# Mutating a nanobody against an archease domain protein

The target is an archease domain-containing protein from the unclassified Parcubacteria group: MPDFEILPHTADLRIKVYGNSRAELFQNALRGMFESIAPTWKAGAGVQHEIAVVSTDQNALLIDFLSEALSLSDINDEAYTDIEITEFTNTELRGTLIGKSITRFAIEIKAVTHHGIDIKKIGERWETEIVFDV

The starting binder is a 119-residue nanobody: QVQLVESGGGLVQAGGSLRLSCAASGSISSYKSVGWYRQAPGKQRELVAAIIFGIYINYADSVKGRFTISRDNAKNTVYLQMNSLKPGDTAVYYCNLRKSFLKPDPSYWGQGTQVTVSS

All structures and effects here come from a computational model rather than measurement, and real binding may differ. Residues are numbered sequentially along each chain, not by an antibody scheme.

The site includes a helix bearing target E35, which meets binder K32 from the CDR1 loop and S100, F101 and L102 from CDR3. Alongside, CDR2 covers a largely nonpolar patch formed by target I6, P8, L13 and I107. Each step mutates the parent sequence, meaning the best binder so far.

## Step 1: K32G+F53H+I57L

Does the K32G+F53H+I57L variant hold on to the target more tightly?

Seemingly not; its predicted grip stays similar, so the parent sequence is retained. G32 gives up the salt bridge to target E35. H53 loses packing against target P8, L13 and I107 but hydrogen-bonds to E35's side chain and backbone, which may compensate. Binder position 57 makes no lasting contact either way.

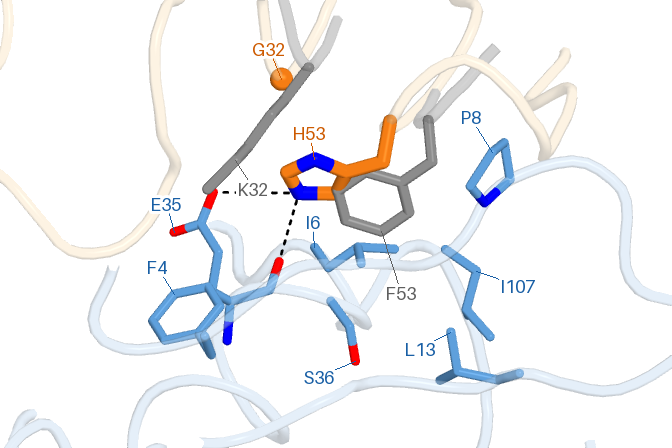
F53H and K32G near target I6, E35 and S36, with old side chains gray, new ones orange and target residues blue. Throughout, dashed lines are the polar contacts of just the one model drawn; a bond that most other predictions lack is treated as absent in the text.

## Step 2: I55Y

Is it true that I55Y would leave binding unaffected?

No, binding is predicted to drop, and I55 stays. This CDR2 isoleucine rests against the target loop at P8, H9 and T10, whereas tyrosine only grazes H9 and L13. Binder F53 and Y56 also lose target L13, suggesting that the larger ring displaces its neighbours.

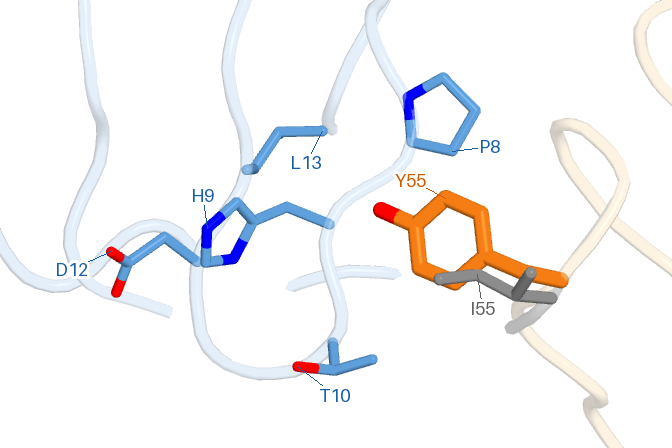
I55Y beside target P8, H9, T10 and L13.

## Step 3: N58D

Following N58D, how does the binder compare with the parent sequence?

It is predicted to bind better and becomes the new parent sequence. The CDR2 asparagine only brushes target A106, while aspartate packs against it and forms a salt bridge with target R104. The two side chains are nearly the same size, so the complementary charge probably explains the gain.

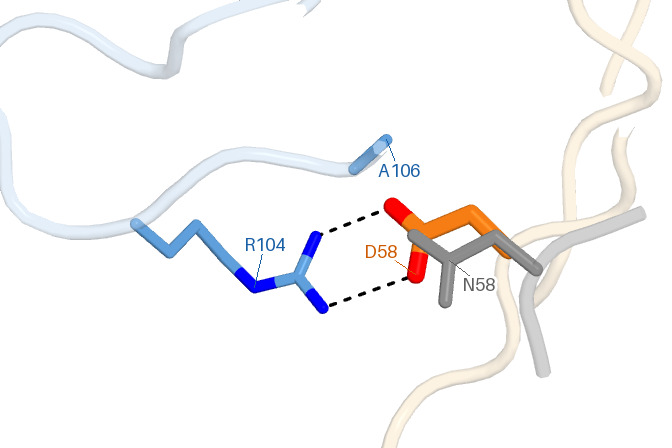
N58D with target R104 and A106.

## Step 4: F53V+Y56H+S100Y

Can I order F53V+Y56H+S100Y without worrying about losing binding?

No, predicted binding falls sharply, and the variant is discarded. The model cannot place it reliably, so its contacts are unknown. Two rings that cover target P8, L13 and I107 give way to smaller side chains, while a bulky one replaces the serine bonded to target E35. Any of these could be responsible.

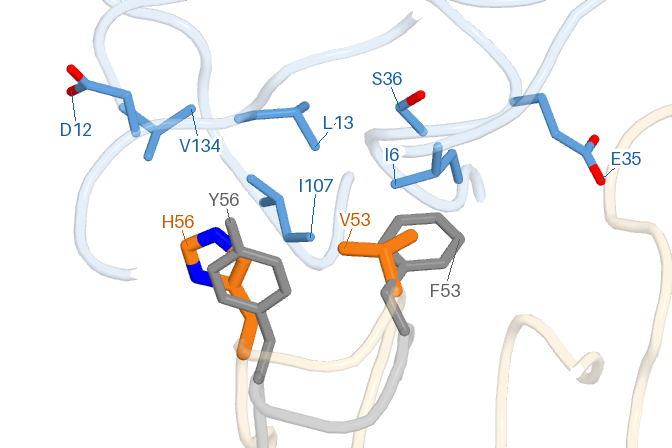
F53V and Y56H among target I6, L13, S36 and I107.

## Step 5: F101R

Does the F101R variant bind the target more tightly than the parent sequence?

No; modelled binding is far weaker, with no dependable structure for the complex. Binder F101, which is kept, lies against target E35, A38 and P39 while its backbone hydrogen-bonds to E35 and W41. A flexible, charged arginine is probably a poor substitute for a flat ring on alanine and proline.

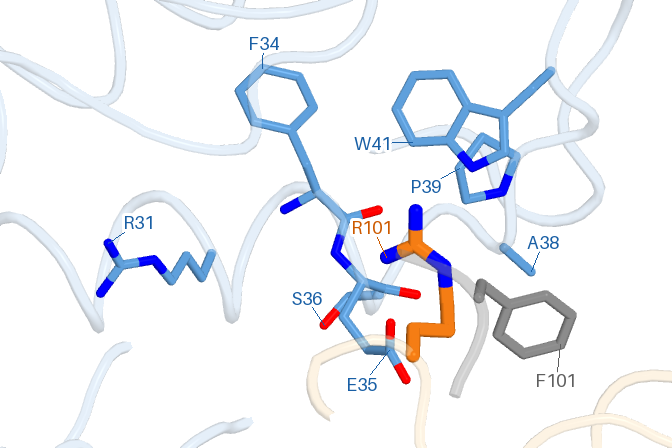
F101R laid onto the earlier design's pose, near target E35, A38, P39 and W41.

## Step 6: Y56R

Would you expect Y56R to loosen this binder's hold?

Yes, the predicted hold loosens, so Y56 remains. This CDR2 tyrosine packs against target P8, L13 and I107 and hydrogen-bonds to the backbone of H9 and D12. Arginine keeps only I107, adding a bond to the target's A106 backbone. Binder F53 and I55 lose contacts too, so the ring may help seat the whole loop.

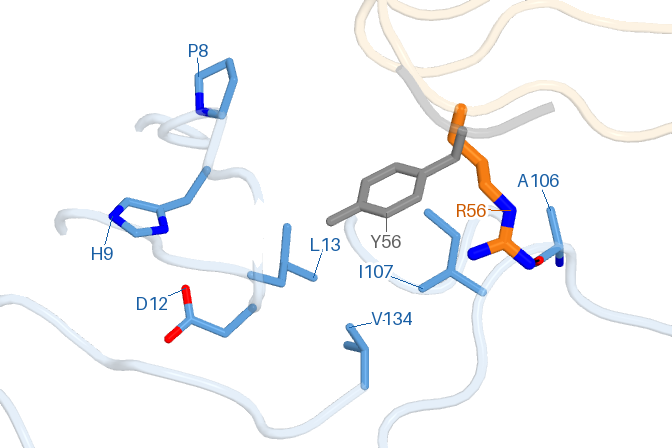
Y56R with target P8, H9, D12, L13, A106 and I107.

## Step 7: K32T+D58V+S100T

Does K32T+D58V+S100T give a tighter hold on the target?

Seemingly not; the computed grip loosens, and none of the three is kept. T100 preserves the hydrogen bond to target E35, but T32 and V58 forfeit the salt bridges to target E35 and R104. Step 3 makes the loss of D58 a plausible cause, though the mutations are not separated here.

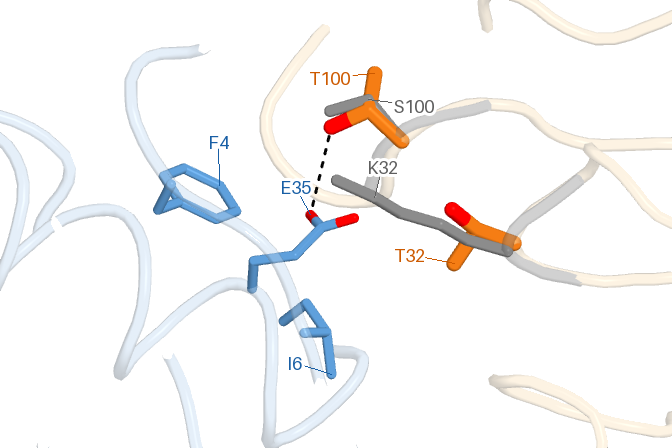
K32T and S100T near target F4, I6 and E35.

## Step 8: Y56M

Is it true that Y56M would make no difference to binding?

No, binding is expected to drop, and the parent sequence stands. Methionine still touches target I107 but loses P8 and L13, and it has no hydroxyl to offer the backbone of target H9 and D12. Being hydrophobic is apparently not enough here.

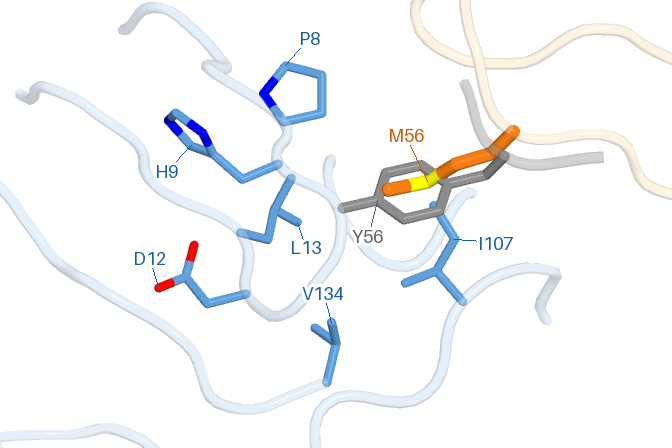
Y56M beside target P8, H9, D12, L13 and I107.

## Step 9: Y56W

Following Y56W, how does binding compare with that of the parent sequence?

It is predicted to be worse, so tyrosine stays. Tryptophan reaches target L13 and I107 but misses P8 and both backbone hydrogen bonds. Together with arginine and methionine, it suggests that the site suits tyrosine's particular pairing of ring size and hydroxyl.

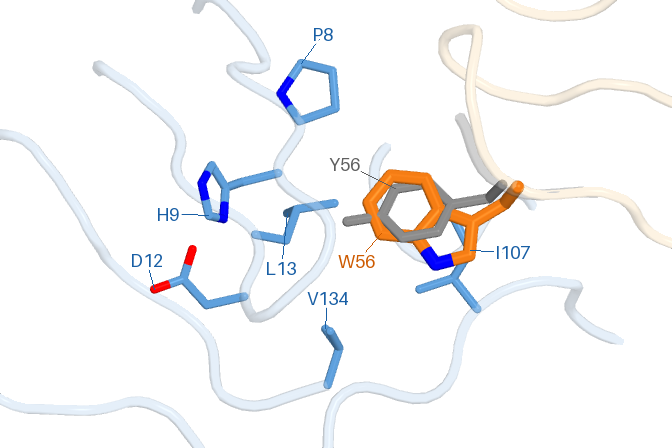
Y56W among target P8, H9, D12, L13 and I107.

## Step 10: S100P

Can I order S100P without risking binding?

No, binding likely drops steeply: the model finds no convincing complex, and S100 is retained. Proline lacks the hydroxyl with which serine can hydrogen-bond to target E35. It also removes a backbone NH and restricts the chain, which could misplace binder F101 and L102.

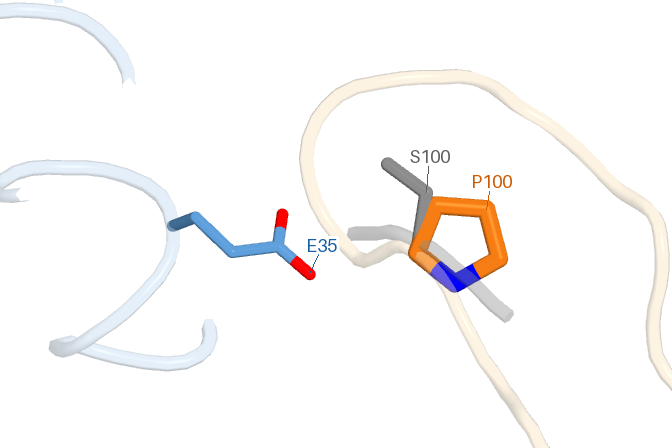
S100P next to target E35.

## Step 11: F53Y+I55Y+L102I

Does F53Y+I55Y+L102I bind the target more tightly than the parent sequence?

No; predicted binding is weaker, and the variant is set aside. I102 keeps all of leucine's contacts, including target F34, W41 and T81. Y53 gains a bond to the target's E35 backbone but loses P8, L13 and I107, and Y55 also loses P8. The contacts point toward CDR2, consistent with step 2, without clearing L102I.

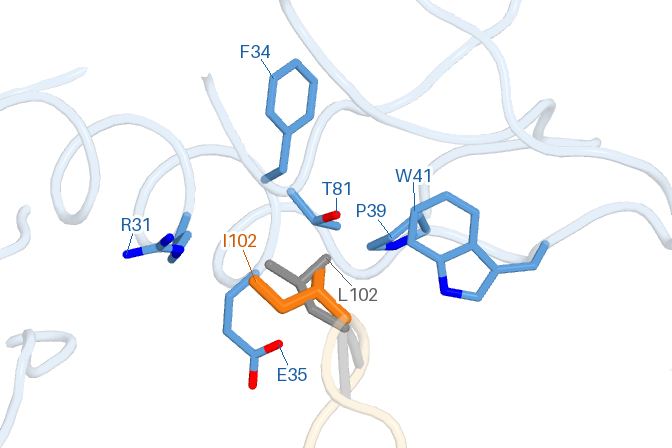
L102I with target R31, F34, E35, P39, W41 and T81.

## Step 12: R98A+S100G+L102I

Would you expect R98A+S100G+L102I to loosen the hold?

Yes, the modelled hold loosens greatly, and these CDR3 mutations are dropped. There is no trustworthy placement from which to read contacts. Glycine removes the side chain facing target E35 and adds flexibility, while binder R98, despite having no stable target contact, might support the loop's shape. The cause remains unresolved.

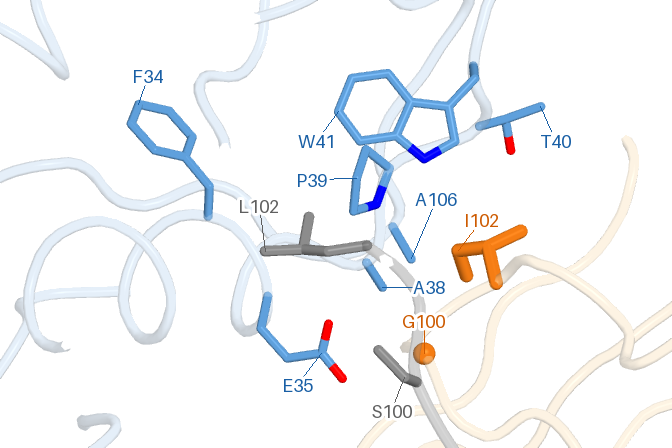
L102I and S100G laid onto the earlier design's pose, near target F34, E35, P39 and W41.

## Step 13: Y56F+Y59E+S100K

Does the Y56F+Y59E+S100K variant grip the target more tightly?

Seemingly not; its predicted grip is far looser and its position uncertain, so the parent sequence stays. E59 and K100 might look like partners for target R104 and E35, but opposite charges also need suitable geometry. Lysine may be too long for serine's place, and F56 lacks tyrosine's hydroxyl. No single mutation can be blamed.

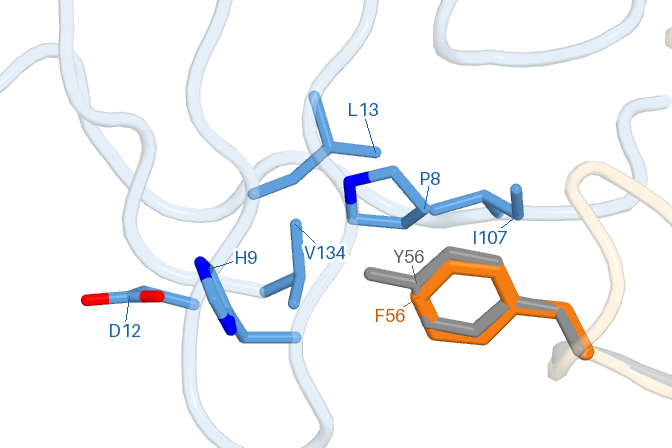
Y56F laid onto the earlier design's pose, beside target H9, D12, L13 and I107.

## Step 14: K32A+F53H+P106D

Is it true that K32A+F53H+P106D would leave binding unaffected?

No, binding is predicted to rise, and all three mutations join the parent sequence. A32 surrenders the salt bridge to target E35, while H53 trades packing on target P8, L13 and I107 for hydrogen bonds to E35's side chain and backbone. Binder Y56 shifts from target P8 and H9 toward A106.

Binder D106 has no persistent target contact, but nearby P104 now meets target W41, perhaps through an adjustment of CDR3. F53H makes the same bonds in step 1 without a net gain, so it cannot be credited alone.

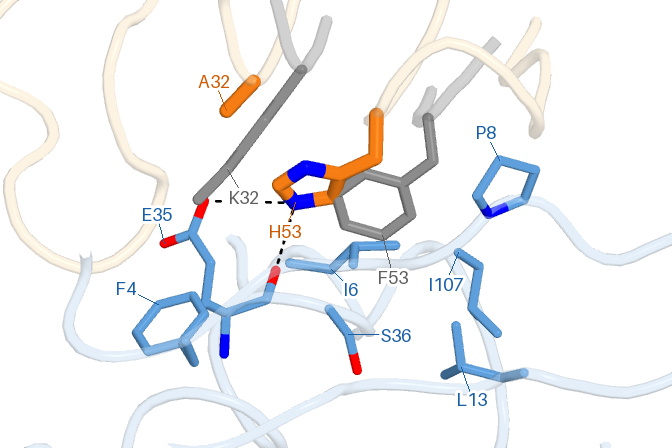
F53H and K32A near target I6, P8, E35 and S36.

## Step 15: F101R

Following F101R, how does the binder compare with the updated parent sequence?

It is predicted to bind far worse, and F101 stays. As in step 5, the model cannot settle on a complex. The ring's packing against target E35, A38 and P39 appears to matter in both backgrounds, and a positive charge near E35 does not make up for it.

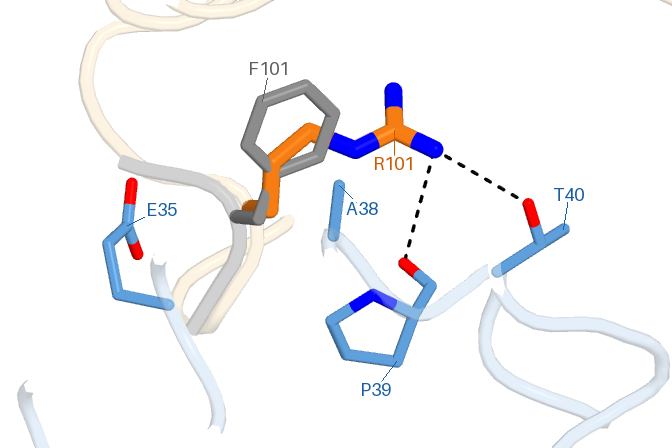
F101R with target E35, A38, P39 and T40.

## Step 16: D58E

Can I order D58E without worrying about weaker binding?

No, predicted binding drops, so D58 is kept. Glutamate preserves the salt bridge with target R104 but loses the packing against A106. Its extra methylene probably spoils the close fit, suggesting that length matters as well as charge.

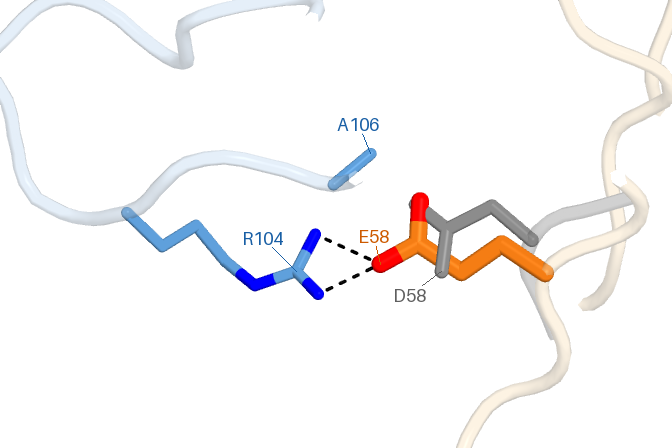
D58E beside target R104 and A106.

## Step 17: F101L

Does the F101L variant bind more tightly than the parent sequence?

No; computed binding is much weaker, and phenylalanine remains. Leucine keeps the backbone hydrogen bonds but loses target P39, which binder L102 picks up. Binder H53 also loses target S36, and binder Y56 loses target A106. These modest changes only partly explain so large a drop; the ring may help orient the whole nanobody.

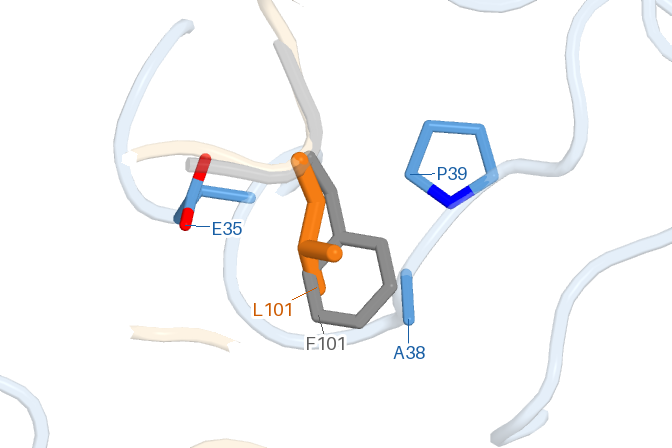
F101L against target E35, A38 and P39.

## Step 18: I57L

Would you expect I57L to loosen the binder's hold?

No, the predicted hold is about the same, and the parent sequence is left as it is. Neither side chain at this CDR2 position stays in contact with the target, which probably explains why the swap is tolerated.

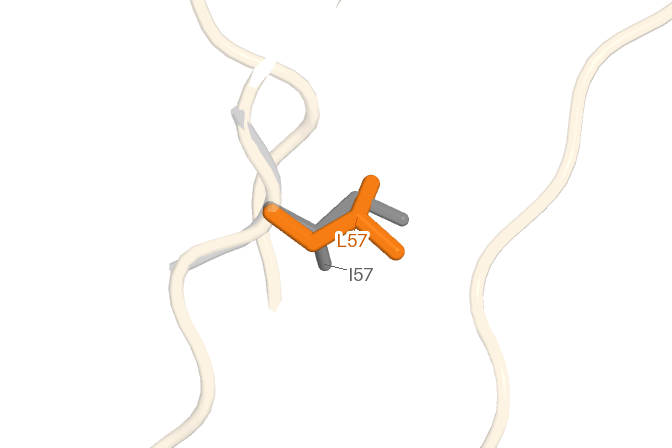
I57L, with no target residue close enough to be drawn.

## What does this target want from a binder?

The best design comes from step 14, carries K32A+F53H+N58D+P106D, and is predicted to bind far better than the starting nanobody.

Its sequence is: QVQLVESGGGLVQAGGSLRLSCAASGSISSYASVGWYRQAPGKQRELVAAIIHGIYIDYADSVKGRFTISRDNAKNTVYLQMNSLKPGDTAVYYCNLRKSFLKPDDSYWGQGTQVTVSS

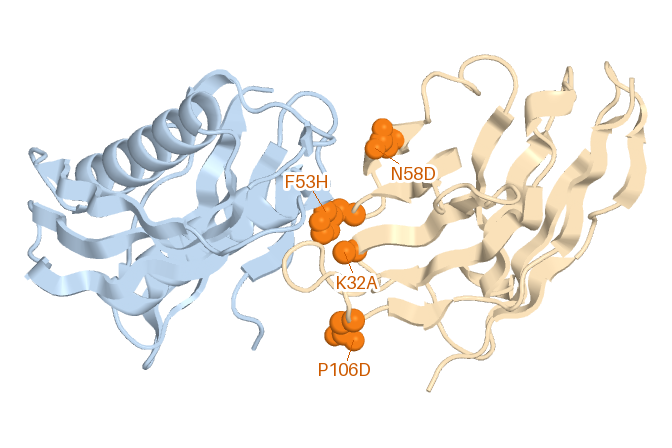
The final complex, with the target pale blue, the binder pale orange and side chains that differ from the start as orange spheres.

The predictions favor surrounding target E35 with hydrogen bonds, supplied by binder H53, S100 and the backbone of F101 and L102. Nonpolar packing flanks these bonds, with phenylalanine at binder 101 on target A38 and P39, and leucine at binder 102 on target F34 and T81. The salt bridge from binder K32 appears dispensable in the variants carrying H53.

In CDR2, the predictions favor tyrosine at 56, which combines packing on target I107 with a hydrogen bond to the target backbone. At 58 they favor the short, acidic aspartate facing target R104, the only gain traced to a single mutation.

They argue against tyrosine at binder 55; arginine, methionine or tryptophan at 56; glutamate at 58; proline at 100; and arginine or leucine at 101. Every variant that replaces S100 fares worse in the model, although only proline is tested alone, so serine is the best-supported choice there.